The target was RNA polymerase subunit sigma-70 from Gammaproteobacteria.

Target sequence: MRDLKERSFNEWLVIESQRGKKDAFNTLIKNWEQRYFLYALNRLKSREAAKDVTQESLISISKGLRKLDDPVTYPKWSFRIVERRCMDWLRKTIREREFIQTQEVLPEIPVRDGIEDKLTVEQLLSKMDSRLASILRLYYLEALTIQEIAEVTNVPSGTVKSRLFYARKMMTKLLEIDHE

Starting minibinder sequence: MSKSELKDQIFMIGLLGMLKFTKVNDSDKVKKFLKSEFDDNFDFSDEIEEKILKIAKNSKNGAELMKNIIKFGESL

A model of the two together, with the target as the first chain:
Amino acid sequence: MRDLKERSFNEWLVIESQRGKKDAFNTLIKNWEQRYFLYALNRLKSREAAKDVTQESLISISKGLRKLDDPVTYPKWSFRIVERRCMDWLRKTIREREFIQTQEVLPEIPVRDGIEDKLTVEQLLSKMDSRLASILRLYYLEALTIQEIAEVTNVPSGTVKSRLFYARKMMTKLLEIDHE
Amino acid sequence: MSKSELKDQIFMIGLLGMLKFTKVNDSDKVKKFLKSEFDDNFDFSDEIEEKILKIAKNSKNGAELMKNIIKFGESL
Repeated sequence: MRDLKERSFNEWLVIESQRGKKDAFNTLIKNWEQRYFLYALNRLKSREAAKDVTQESLISISKGLRKLDDPVTYPKWSFRIVERRCMDWLRKTIREREFIQTQEVLPEIPVRDGIEDKLTVEQLLSKMDSRLASILRLYYLEALTIQEIAEVTNVPSGTVKSRLFYARKMMTKLLEIDHE
Repeated sequence: MSKSELKDQIFMIGLLGMLKFTKVNDSDKVKKFLKSEFDDNFDFSDEIEEKILKIAKNSKNGAELMKNIIKFGESL
């Protein structure tokens, strides 16, 4: 969230929602639901899982919003809730997938092939490793600081920095079209 | 601002342009959008802003915009 007007409006929505204004809360959720879904989609690589985690996260946000001390920190605070729900889903699903998919090799990141003319940011992120894609989204698209991302994802800030470096390199590779 | 920070900002404005192209698919509208973004959170010189807007105007789609923005950032 980079636009100062958008930030101020979001802070106002958070404050009004904490005061019990239902219209403000509905507007807040409408502005954020898609962002949570896309984050969860990058993290989980499953549209159905992302929908479930998003709904569970919205419930948790609704219940915890009054306890948020500083409305300015709403983005970090809310994404930490989403990430925690993603982690819960992954721990359950990883155990099940390891049992079922012992013979399948996960696809390696494509070295390079042509990119479709209508390639979107979301399509690029979908082709990246989930941890790289989610950190790139938080930093570049959601404008969280390195320290805030470290808090959201519970990894050291040095790890966030290195993941951003590799995420940029991977996106560059995915965008390259060699027509020489 | 450090060279690294400048390159991060250039990568970021490129992603915003790519996102906008997905929604509007019109290089003039994307250019106008990016120009409005410069004042809020970016610390670009006039020269850098002008080059970014030229790339946006000449791009057919978001992927082309982002590819050329990355090339521009690497040249710095």

All structures and binding outcomes here were computed predictions, not laboratory measurements.

The first step made the binder edits F11Y, M12Y and F42N, and predicted affinity decreased sharply. F11 had rested against target Y140, R168 and M171, M12 against target R2 and Y140, and F42 had grazed that same R2. The variant could not be placed reliably. Burying a new hydroxyl at position 11 may have been costly, but no edit was tested alone.

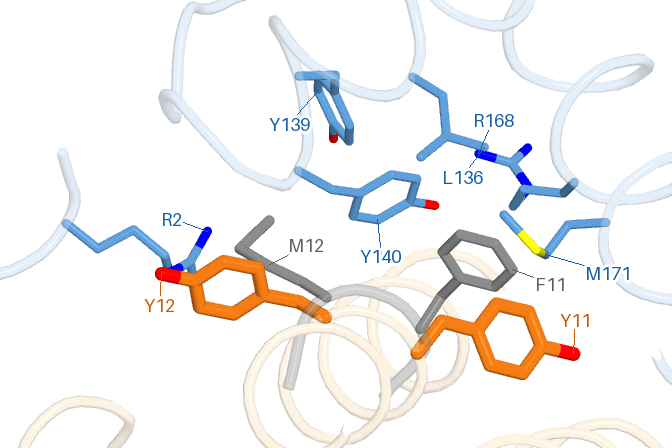
Binder edits M12Y and F11Y near target R2, Y140, R168 and M171, with old side chains gray, new ones orange and target residues blue. The close-ups each come from a single predicted structure, whose polar contacts are dashed; a bond that most other predictions lack is treated as absent in the text.

Next, N41M, A63T and K67E were computed to be highly unfavorable. Binder N41, in helix 2, had leaned on target R2, while A63 and K67, in helix 4, had only brushed target L175 and nearby residues. With no dependable binding mode for the variant, the cause remained unclear.

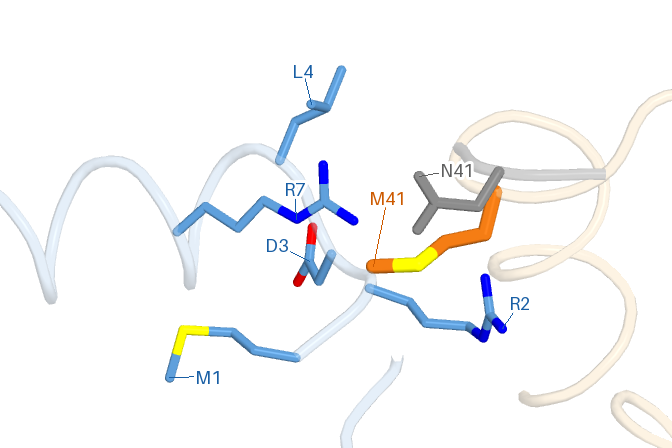
N41M overlaid on the earlier pose, near target M1, R2 and D3.

N41A alone was predicted to destabilize the complex. Asparagine had lain against target R2, whereas alanine made no lasting contact. In this background, the shorter side chain apparently gave up an interaction without replacing it.

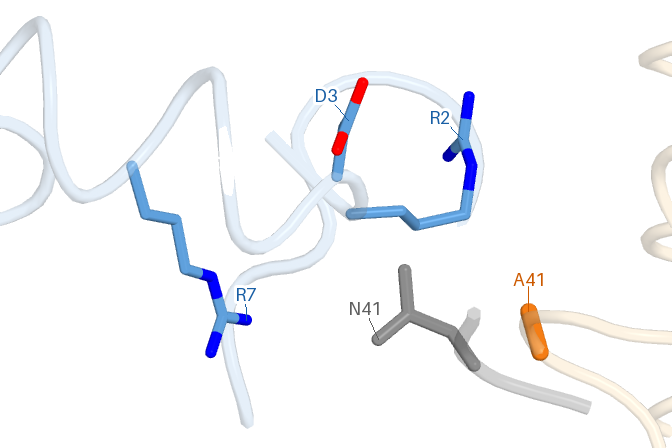
N41A beside target R2, D3 and R7.

Combining M12S, L19F and N61Y was expected to hurt considerably. Serine kept target Y140 but lost R2, phenylalanine met target V121 and L141 as leucine had, and tyrosine reached target K118 from a loop. Binder L15 and M18 also lost target M171 and T120, respectively, suggesting that helix 1 sat less snugly.

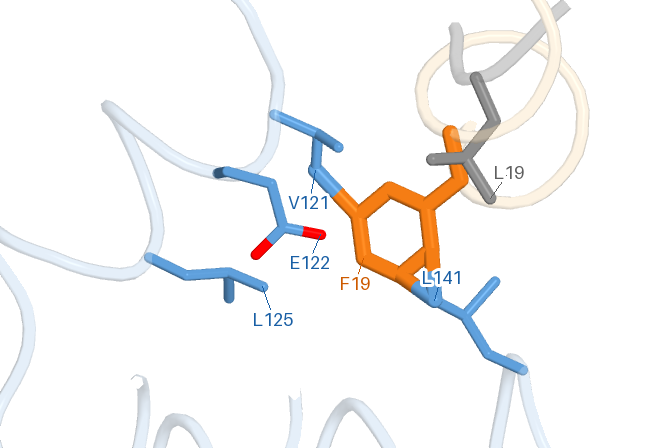
L19F beside target V121, L125 and L141.

With L19R, predicted affinity increased, and this variant replaced the starting design as the parent sequence. Leucine had touched the hydrophobic target residues V121 and L141, while arginine lay close to target R2. Like charges normally repel, so these contacts did not explain the gain.

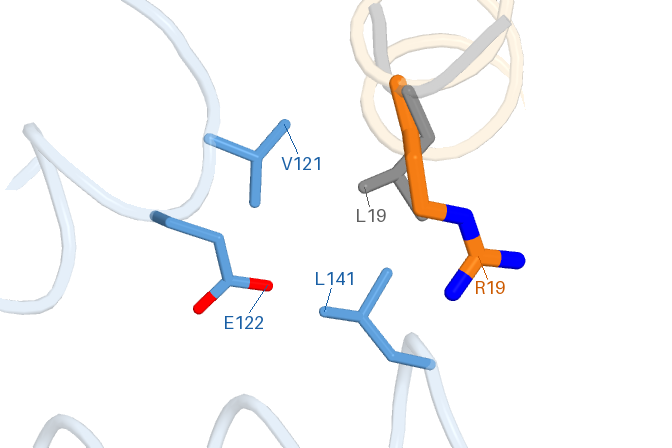
L19R beside target V121, E122 and L141.

A63Q was computed to be about neutral and was not kept. Alanine had contacted target L119; glutamine also hydrogen-bonded to its backbone and reached target L175. Binder M18 lost its own contact with L119, which may have offset these additions.

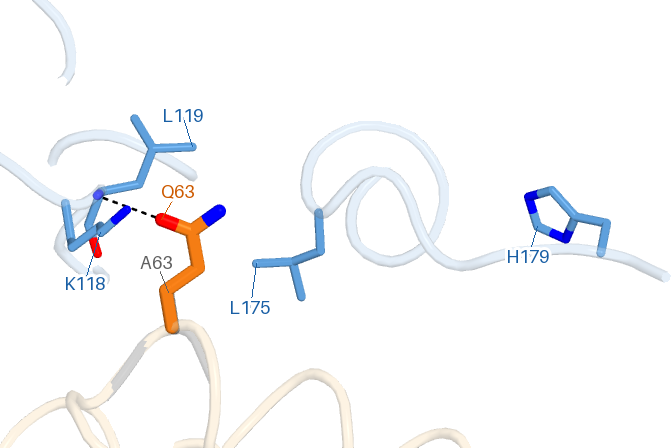
A63Q beside target L119, L175 and H179.

A step combining T22N, N41A, M66L and K67R left predicted affinity essentially unchanged, and the parent sequence stayed. N22 added hydrogen bonds to the target backbone at L119 and V121, L66 gained target M171, and R67 bonded to the backbone of target L175. Against this, A41 only skimmed target R2 and binder I70 lost target T172, so gains and losses plausibly balanced.

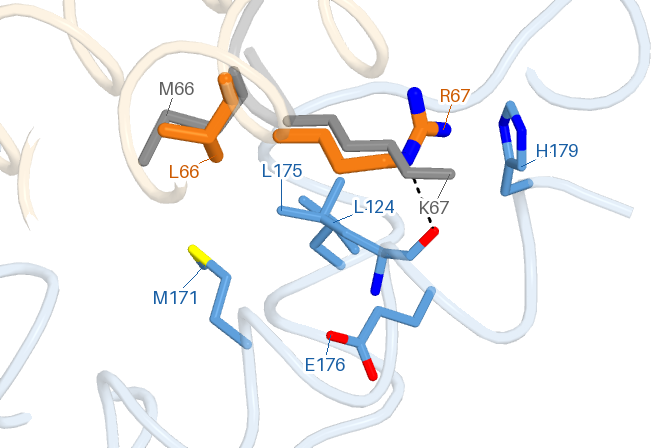
K67R and M66L beside target M171, L175 and H179.

F11G, R19L, N41E and E74N together were far inferior by the score, and yielded no reliable complex. Glycine removed the ring that had lain against target Y140, R168 and M171, a likely liability. However, the step also undid the favorable arginine at position 19 and altered residues near target R2 and T172, so the blame could not be assigned.

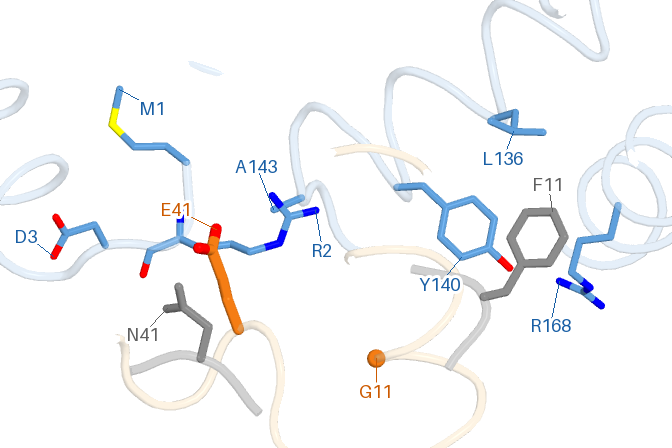
N41E and F11G overlaid on the earlier pose, near target R2, D3, Y140 and R168.

On its own, T22N was expected neither to help nor to hurt, and was set aside. Like threonine, asparagine sat against target T120, and it added a hydrogen bond to the backbone of target V121. Such a bond replaces bonds to water, which may be why it brought little.

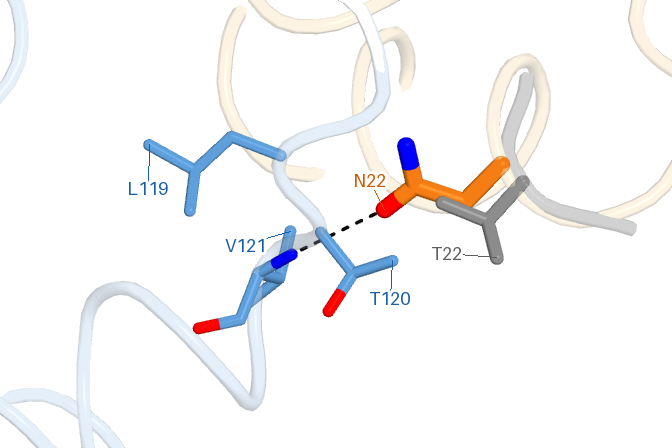
T22N beside target L119, T120 and V121.

M12G, E37K and N61D were predicted to stabilize the complex, and all entered the parent sequence. Glycine gave up methionine's packing against target R2 and Y140, K37 came to graze target D3, and D61 stayed clear of the target. Binder K67 also settled against target L175. Lysine may have suited the acidic D3 better than glutamate had, but the individual contributions were not separated.

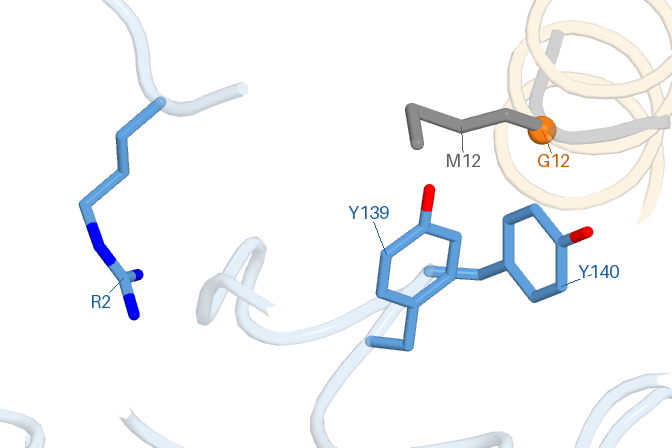
M12G beside target R2, Y139 and Y140.

After D8I, G12M, L15M and I70L, predicted affinity decreased steeply. Binder D8 had hydrogen-bonded to target Y139 and Y140 and formed a salt bridge with R168, none of which isoleucine's side chain could do. The binder docked differently, with I8 on target M171 and T172, both methionines reaching target L141, and L70 off the interface. Losing the polar anchor probably contributed to the shift.

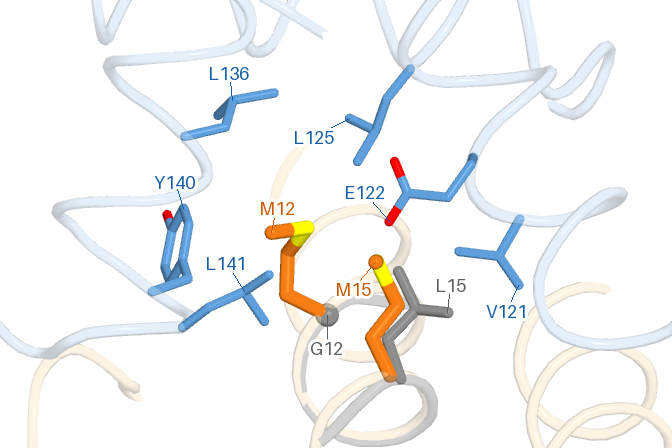
L15M and G12M near target V121, Y140 and L141, with the old binder overlaid on the new pose.

M18F, D40N and K67R were level with the parent sequence by the score and were not adopted. Phenylalanine retained methionine's contacts with target L119, T120, V121 and L124 and added L175. N40 removed a negative charge beside target D3 but made only faint contact, and R67 hydrogen-bonded to target H179. The added contacts evidently brought no net advantage.

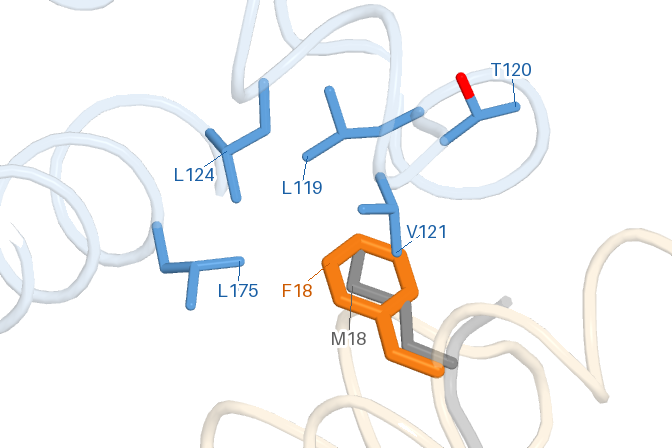
M18F beside target L119, V121, L124 and L175.

The combination of F21W, T22N, D40N and N41A was computed to be favorable and became the parent sequence. Position 21 remained out of contact, and N22 again bonded to the backbone of target V121. N40 and A41 formed backbone-to-backbone hydrogen bonds with target L4 and M1, respectively. Binder L15 and L16 also gained target L141, and R19 gained target V121. Relieving repulsion from target D3 while shrinking residue 41 may have let the backbones pair. N41A alone had been unfavorable, so its effect seemed to depend on context.

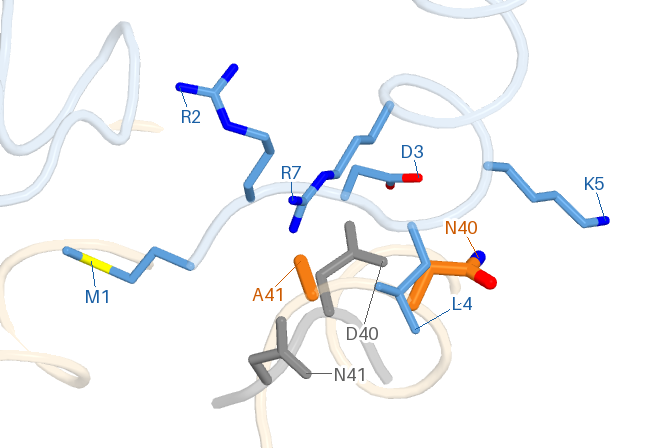
D40N and N41A beside target M1, D3, L4 and K5.

N22W, A41D, F42W and I70T were predicted to destabilize the complex severely. T70 still touched target T172, but W22 lost target T120 and V121, and D41 and W42 no longer held the target's N-terminus. The tryptophans may have been too bulky, and the aspartate may have been repelled by target D3.

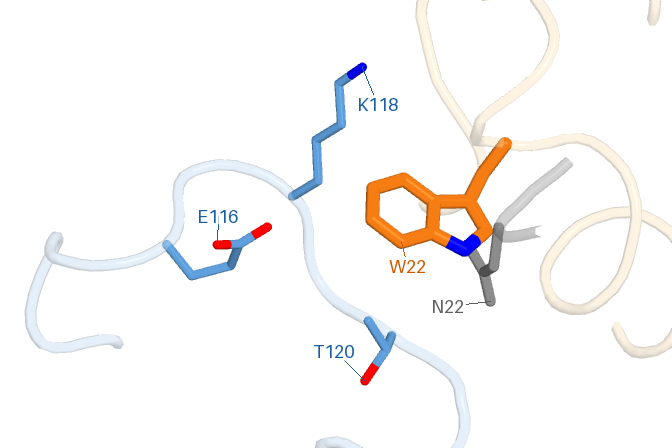
N22W near target E116, K118 and T120, with the old binder overlaid on the new pose.

N22G made little difference to predicted affinity, and asparagine was retained. Glycine lost the contact with target T120 and the hydrogen bond to V121, and binder E64 lost target H179. As with T22N alone, this implied that the hydrogen bond was worth little.

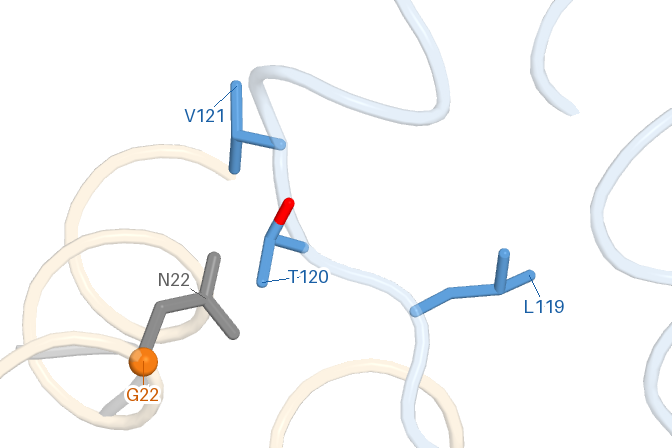
N22G beside target L119, T120 and V121.

F11S, N22S, A63S and E64H were expected to hurt greatly, and no credible pose emerged. In the parent sequence, N22 had touched target T120, and A63 and E64 target H179. Since position 22 had tolerated glycine, a likelier cause was removing the F11 ring from target Y140, R168 and M171, though that edit was not isolated.

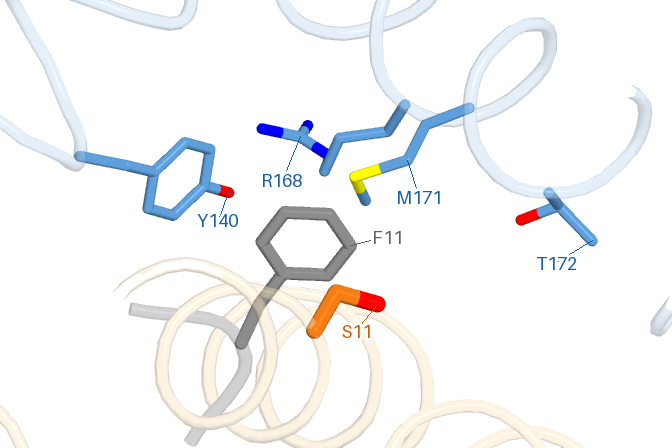
F11S beside target Y140, R168 and M171.

The best design carried M12G, L19R, F21W, T22N, E37K, D40N, N41A and N61D. It was far superior to the start by the score, with a confidently predicted interface.

Final sequence: MSKSELKDQIFGIGLLGMRKWNKVNDSDKVKKFLKSKFDNAFDFSDEIEEKILKIAKNSKDGAELMKNIIKFGESL

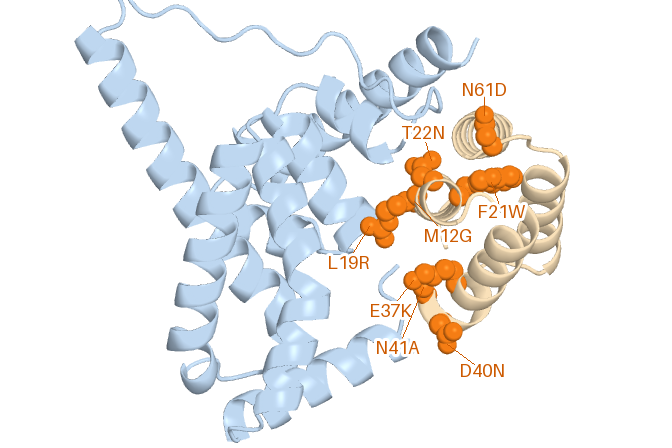
The final complex, with the target pale blue, the binder pale orange and side chains that differ from the start as orange spheres.

Overall, the predictions favored a binder whose helix 1 placed an acidic D8 against target Y139, Y140 and R168, and a nonpolar aromatic F11 against target Y140, R168 and M171. Hydrophobic L15, L16 and M18 covered the target patch of V121, L124 and L141, while M66 and I70 from helix 4 met target L175 and T172. Arginine was preferred to leucine at position 19, and positions 12 and 22 needed no side chain.

Near the target's N-terminus, the favored arrangement was a positive K37 forming a salt bridge with target D3, a neutral N40 and small A41 pairing with the target backbone, and F42 against target M1. The predictions argued against replacing binder D8 or F11, putting an acid at position 41, or putting tryptophan at 22 or 42, although each of these warnings came from combined edits.